A phenylalanine on a helix, with lysines, arginines and glutamates nearby, is the most distinctive residue of this site. The target is listed as alkaline phosphatase from the Bacillus cereus group, possibly just one domain, and the binder is an antibody Fv. Every structure and every effect on binding here is a computational prediction, not a measurement.

Target: MTKQTERMLNRCKSIYLFIRNKGDVTTKELQEEYNVCQRTIQRDLRILQHNGLVFYDNCGNWKITDRKVKVA

Starting design: VH: QVQLVESGGGVVQPGRSLRLSCAASGFIFSIYRMHWVRQAPGKGLEWVALILLQSSNKYYADSVKGRFTISRDNSKNTVYLQVNTLRAEDTALYYCARVLMRRGKGDDDSMDYWGQGTLVTVSS VL: QSVLTQPPSVSAAPGQMVTISCSGSSSLIDSNPFSWYQHLPGTAPKLLIYDNNKRPSGIPDRFSGSKSGTSVTLGITGLQTGDEADYYCGTLDKSRRVFVFGGGTKLTVL

Predicted structure:
């Protein structure tokens, strides 16, 4: 596993945990928190969304789904 | 159960450096913003620095900008303050503090848990 | 000088009520949520109020916060000798990402 891939997966895990604990976040808030460009944060969010972990609501917020996951 | 423990303070000469550490436990460290705050003898609380969730996203008080560096290692649940080019006015008790995370909407950088502090004394 | 101004001291008898004011520019007060901290010397500071008027779990309702005009106010009712401490207001100036504390108020319970 490359260092770049490991950083991306760790950031995705952190984003999931952040949304789970915060409840409502915008893409802009995540860009600010993680200091990454919009394309990078949107790619991470698409990975999480594709895996059924997050969704984007009608009000501009990312939320966790009701899928139960065990996160270390 | 939330616990923050600062270390690395001491007595140093002006112009020297120290590295302060704050070890965190009892919460998911990697998703919390963290502050450093100091209190000089006989003075009030003075904010020093803020770090967001990644080590590259940091902010400083004007009084320490260019001399102090905040950083974090999420794998070690630790936030650091590198204090360089120390001056007599940097003598203080240095606290780390966790930013309150509130559910739902709202932007809040209130400090809900604090450590007991580590003392830095700058003396010739 | 702090950009947030607090009275240096206040006092009252046990069982009474006090208020502690925290004043600043209207732009700072209007735009940013405020917090209040209790600091007993020799201990860690403790969060009393966040988001102007909200209490974290474990803070009794005799502590209250409010915001009006160019000032915010901490209210403490039913004063106890254990309330004798220094009290600080604070806010993050979101436009500059700079946190500021007030100068602090020493509460004496006589």
């Amino acid at each position: 596993m490359t260092k770049q891939t490991e950083r991306m997966l760790n950031r995705c895990k952190s984003i999931y945990l952040f949304i789970r604990n915060k409840g409502d976040v915008t893409t802009k808030e995540l860009q600010e928190e993680y200091n990454v460009c919009q394309r990078t944060i949107q790619r991470d969010l698409r990975i999480l969304q594709h895996n059924g972990l997050v969704f984007y609501d009608n009000c501009g917020n990312w939320k966790i789904t009701d899928r139960k996951v065990k996160v270390a | 159960q939330v616990q923050l423990v600062e270390s690395g303070g001491g007595v140093v000469q002006p112009g020297r450096s120290l590295r302060l550490s704050c070890a965190a436990s009892g919460f998911i460290f990697s998703i919390y913003r963290m502050h450093w705050v100091r209190q000089a003898p006989g003075k009030g609380l003075e904010w020093v620095a803020l770090i967001l969730l990644q080590s590259s996203n940091k902010y400083y008080a004007d009084s320490v900008k260019g001399r102090f560096t905040i950083s974090r290692d999420n794998s070690k649940n630790t936030v650091y303050l590198q204090v360089n080019t120390l001056r007599a006015e940097d003598t203080a008790l240095y606290y780390c503090a966790r930013v309150l995370m509130r559910r739902g909407k709202g932007d809040d950088d209130s400090m809900d848990y604090w450590g007991q502090g580590t003392l830095v004394t700058v003396s010739s | 000088q702090s950009v947030l101004t607090q009275p240096p001291s206040v006092s009252a008898a046990p069982g009474q009520m006090v208020t502690i004011s925290c004043s600043g520019s209207s732009s700072l007060i209007d735009s940013n949520p405020f917090s209040w901290y209790q600091h007993l010397p020799g201990t860690a500071p403790k969060l009393l109020i966040y988001d102007n008027n909200k209490r974290p779990s474990g803070i009794p309702d005799r502590f209250s916060g409010s915001k009006s005009g160019t000032s915010v106010t901490l209210g403490i009712t039913g004063l106890q000798t254990g309330d004798e401490a220094d009290y600080y207001c604070g806010t993050l100036d979101k436009s500059r990402r700079v946190f500021v504390f007030g100068g602090g108020t020493k509460l004496t319970v006589l």

Numbering runs sequentially along each chain. Binder residues carry HC (heavy chain) or LC (light chain), and unprefixed residues are the target's.

At the start, HC I31, HC L53 and HC M101 surround that phenylalanine, F18. The backbone of the third HC loop hydrogen-bonds to K22, while HC R33 and LC R97 form salt bridges with E33 and E32 respectively.

## Mutant 1

Problem: Is HC I31Y a neutral change as far as predicted binding goes?

Solution: Yes, about neutral, so the starting design stays. HC I31, in the first loop, packs against L17, F18 and N21. Tyrosine keeps the latter two but loses L17. Elsewhere, hydrogen bonds to E33 and a salt bridge to K22 appear, while HC M101 slips off F18 and N21. Gains and losses seem to cancel.

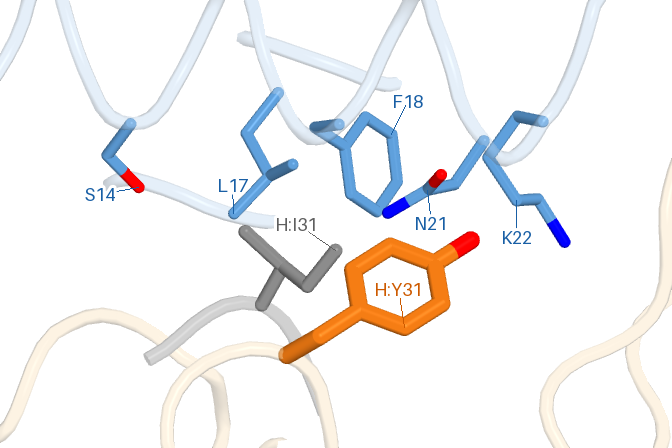
HC I31Y near L17, F18 and N21, with the old side chain gray, the new one orange and target residues blue. The close-ups each come from a single predicted structure, whose polar contacts are dashed; the discussion ignores those that don't recur across predictions.

## Mutant 2

Problem: Does LC R97P weaken or strengthen the modelled association with the target?

Solution: It does neither, and is not kept. The arginine, in the third LC loop, lies against E32 and pairs with its charge, whereas proline makes no lasting contact. That salt bridge appears dispensable, perhaps because water competes for it.

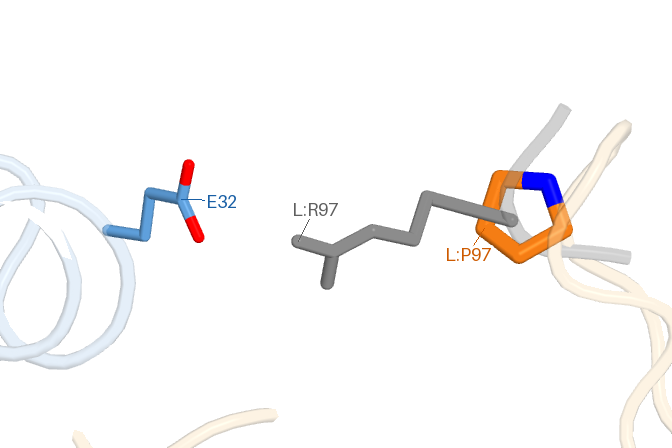
LC R97P beside E32.

## Mutant 3

Problem: A basic question, but what does HC I31W do to predicted affinity?

Solution: It reduces it sharply, and is dropped. Isoleucine fits against L17, F18 and N21, but tryptophan yields no reliable pose, so there are no new contacts to read. Since tyrosine is tolerated, the larger double ring may simply exceed the available room.

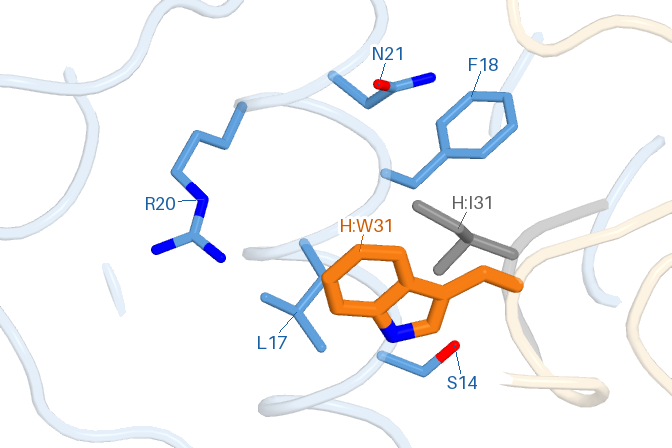
HC I31W with S14, L17, F18, R20 and N21.

## Mutant 4

Problem: Is HC R102K/G104R with LC R97K neutral for computed binding?

Solution: Yes, roughly, and the starting design remains. Both HC positions still hydrogen-bond to K22 through their backbones, which may explain why new side chains are tolerated. LC K97 preserves the salt bridge to E32. HC R103 loses its bond to N21 and HC D107 approaches the like-charged E33, at no evident net cost.

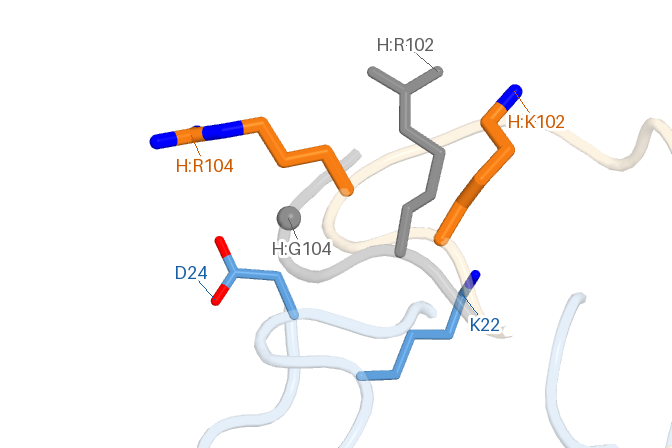
HC R102K/G104R near K22 and D24.

## Mutant 5

Problem: Does HC S30R weaken or strengthen the predicted association?

Solution: It strengthens it, giving the best design so far. The serine, in the first loop, only grazes S14. Arginine comes close to K13, another positive charge, and HC D107 nears E33. Neither contact explains the gain, though a long side chain can reach surface that serine cannot.

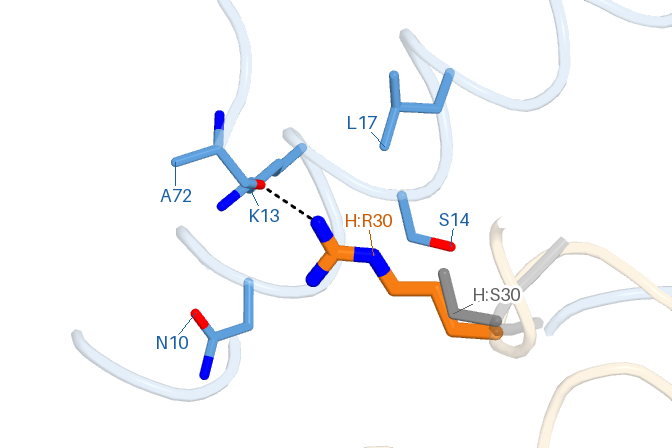
HC S30R near N10, K13, S14 and L17.

## Mutant 6

Problem: What does HC Q54T/M101L/R102K do to modelled affinity?

Solution: It raises it, and all three edits carry forward. The partners stay the same: Y34 for HC T54, F18, N21 and K22 for HC L101, and K22 for the backbone of HC K102. HC D107 also nears E29. Threonine and leucine are less flexible than the residues they replace and may cost less to hold still, but no single edit can take the credit.

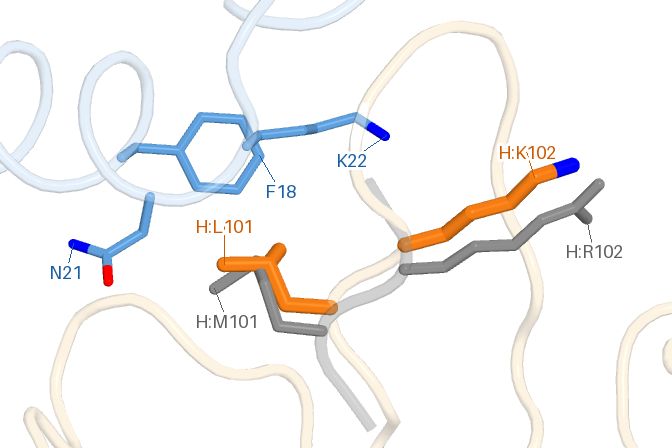
HC M101L/R102K with F18, N21 and K22.

## Mutant 7

Problem: Is HC I28H/R103D/G106Q a neutral change for predicted binding?

Solution: No, it is detrimental and is set aside. HC H28 rests on L17, which isoleucine only brushes. However, HC D103 gives up the hydrogen bond to the backbone of N21, and HC Q106 loses its bond to K22. Bonds from HC G104 to K22 and HC S56 to N35 also disappear. A disturbed third loop is the likely cause.

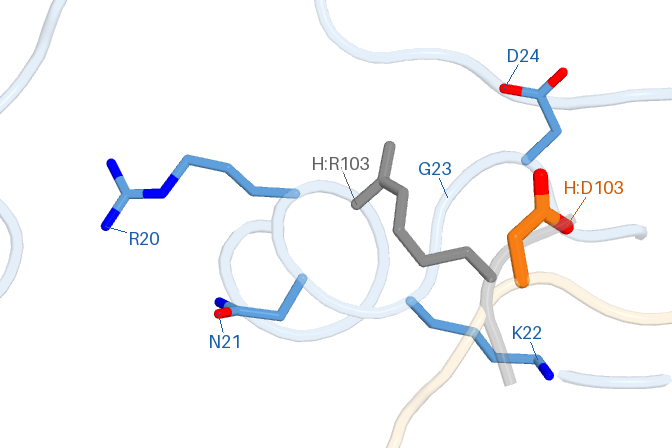
HC R103D near N21, K22, G23 and D24.

## Mutant 8

Problem: Does HC R30A/I31V/R33S/N57L weaken or strengthen the computed association?

Solution: It weakens it greatly, and is discarded. In the best design so far, HC R30 lies on S14 and bonds to the backbone of N10, HC I31 covers F18, HC R33 pairs with E33, and HC N57 bonds to the backbone of E32. The mutant has no dependable pose. Shortening three side chains and removing a polar amide probably strips too much at once.

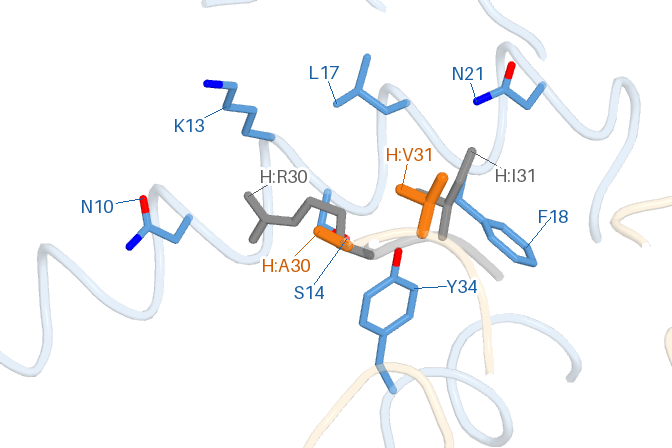
HC R30A/I31V with N10, S14, L17 and F18.

## Mutant 9

Problem: What happens to predicted affinity with HC S55N and LC N52D/R96L/R97K?

Solution: It rises, and this becomes the best design so far. The first three positions make no stable target contact before or after. LC K97 loses the salt bridge to E32, and HC S56 trades a hydrogen bond to N35 for packing. The contacts do not account for the improvement, which could come indirectly from loop shape or overall charge.

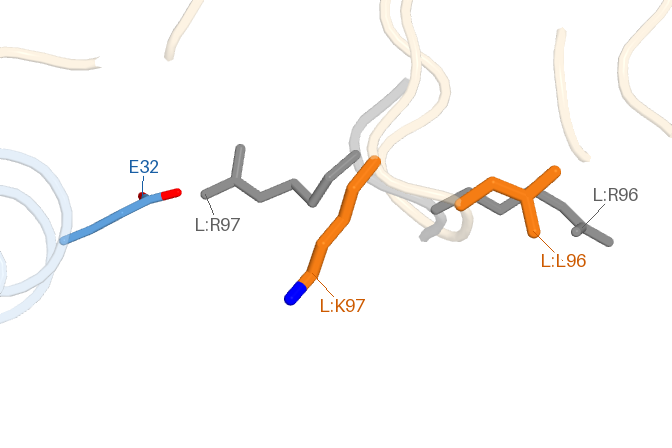
LC R96L/R97K near E32.

## Mutant 10

Problem: Is HC I31M/R33N/L53R neutral as far as modelled binding goes?

Solution: No, it is highly detrimental and is not kept. HC I31 and HC L53 normally flank F18, and HC R33 pairs with E33. No credible pose emerges for the mutant. Putting a charge against F18 and Y34 while removing the salt bridge plausibly hurts, although the edits cannot be separated.

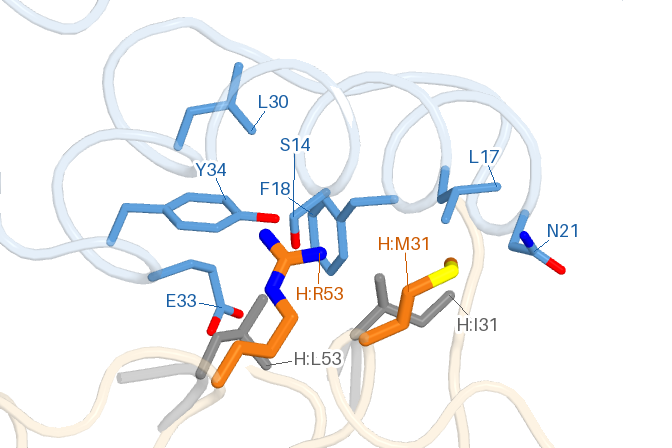
HC I31M/L53R, overlaid on the earlier design's pose, with L17, F18, E33 and Y34.

## Mutant 11

Problem: Does HC L52I weaken or strengthen the expected association?

Solution: It does neither, so leucine stays. This second-loop position shifts its packing from E32 to E33, and HC S56 regains its hydrogen bond to N35. Either isomer seems able to lie along the glutamates' carbon stems.

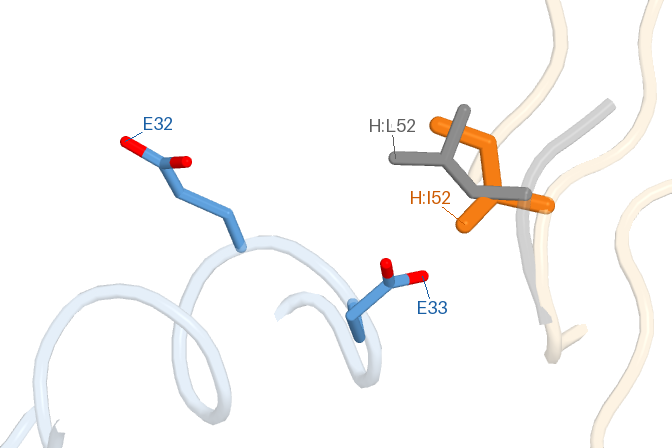
HC L52I beside E32 and E33.

## Mutant 12

Problem: What does HC G106I do to computed affinity?

Solution: It reduces it, and glycine is retained. The backbone hydrogen bond to K22 disappears, and isoleucine merely skims K22 and E29. Glutamine here loses the same bond in mutant 7, suggesting that the loop needs a backbone shape that glycine adopts most easily.

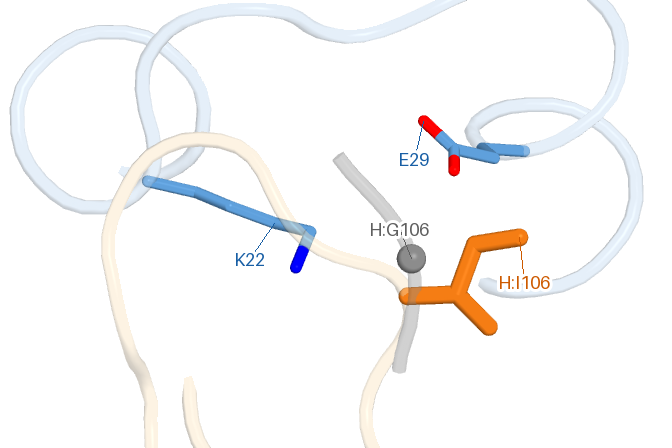
HC G106I near K22 and E29.

## Mutant 13

Problem: Is HC I28H/L53K/K105Y a neutral change for predicted binding?

Solution: No, it is strongly detrimental and is dropped. Yet the contacts look attractive. HC H28 keeps L17, HC Y105 settles on E29, and HC K53 keeps F18, E33 and Y34 while adding a salt bridge to E33. One possible explanation is that pulling a lysine out of water and against aromatic rings costs more than the bridge repays. That fits mutant 10, though neither isolates the position.

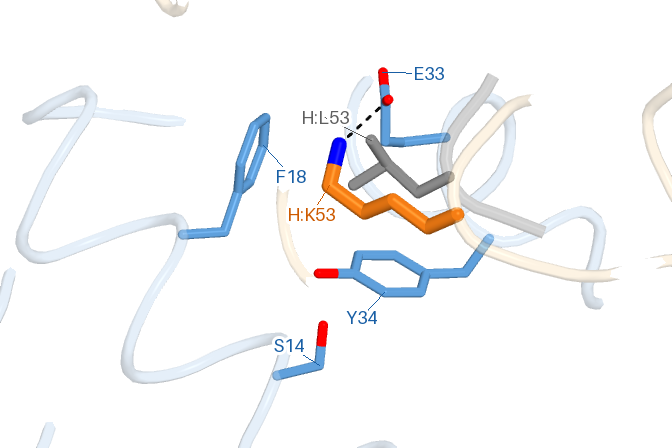
HC L53K with F18, E33 and Y34.

## Mutant 14

Problem: Does HC I28Y/I31S/K102T/R103Q weaken or strengthen the modelled association?

Solution: It weakens it severely, and is not carried forward. The original residues cover L17 and F18 and hydrogen-bond to N21 and K22, while the mutant finds no trustworthy pose. A small polar serine probably leaves the hydrophobic patch uncovered, but the other edits may share the blame.

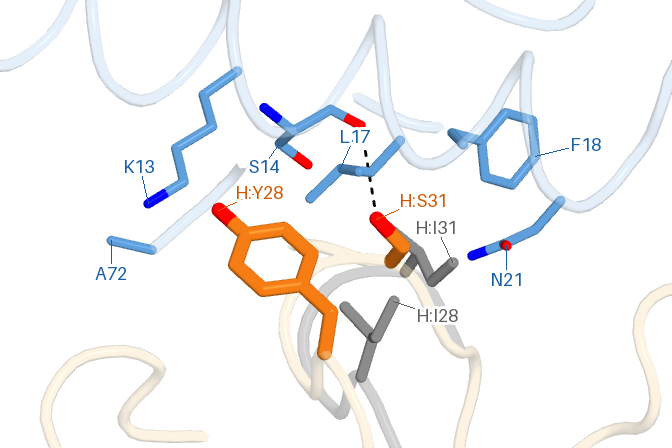
HC I28Y/I31S near S14, L17, F18 and N21.

## Mutant 15

Problem: What does HC R30S do to predicted affinity?

Solution: It reduces it, so arginine stays. The long side chain lies against S14, which serine hardly reaches. This reversal agrees with mutant 5 and suggests that the added reach outweighs any repulsion from K13.

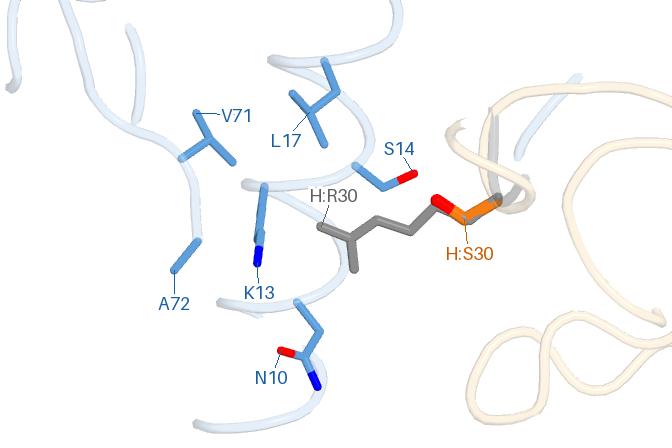
HC R30S near N10, K13 and S14.

## Mutant 16

Problem: Is HC N57S/D107G/M111F neutral for computed binding?

Solution: No, it is beneficial, and all three edits are kept. HC S57 gives up the asparagine's hydrogen bond to E32 and its packing on N35, and HC position 111 makes no steady contact either way. Glycine at HC 107 removes a negative charge from beside E29, E32 and E33. Relief of that repulsion is the most plausible reason, though it is not tested alone.

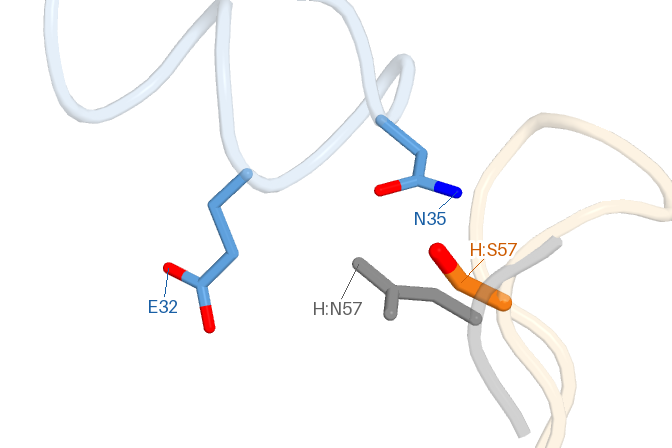
HC N57S beside E32 and N35.

## What the target wants

Mutant 16 is the overall best, with a confidently modelled interface and far better predicted binding than the start. It carries HC S30R/Q54T/S55N/N57S/M101L/R102K/D107G/M111F and LC N52D/R96L/R97K.

Final design: VH: QVQLVESGGGVVQPGRSLRLSCAASGFIFRIYRMHWVRQAPGKGLEWVALILLTNSSKYYADSVKGRFTISRDNSKNTVYLQVNTLRAEDTALYYCARVLLKRGKGGDDSFDYWGQGTLVTVSS VL: QSVLTQPPSVSAAPGQMVTISCSGSSSLIDSNPFSWYQHLPGTAPKLLIYDDNKRPSGIPDRFSGSKSGTSVTLGITGLQTGDEADYYCGTLDKSLKVFVFGGGTKLTVL

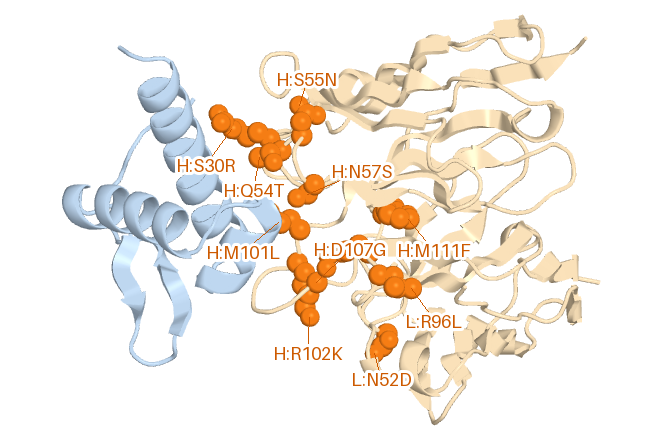
The whole final complex, with the target pale blue, the binder pale orange and side chains that differ from the start as orange spheres.

The predictions favor medium-sized hydrophobic side chains around F18: isoleucine at HC 31 and leucine at HC 53 and HC 101, which between them also cover L17, N21 and Y34. Beside this patch, they favor arginine at HC 30, reaching S14 and N10.

They also favor a third HC loop that offers its backbone to K22, with glycine at HC 106 and with HC R103 bonding to the backbone of N21. On the acidic side, HC R33 pairs with both E32 and E33 in the final model, and leucine or isoleucine suits HC 52. LC K97 bridges to E32 again, but that contact appears optional.

The clearest things to avoid are tryptophan at HC 31 and a bulky residue at HC 106. With less certainty, since these edits come in groups, the predictions also argue against a positive charge at HC 53, a small polar residue at HC 31, losing HC R33, and an acidic side chain facing E29, E32 and E33.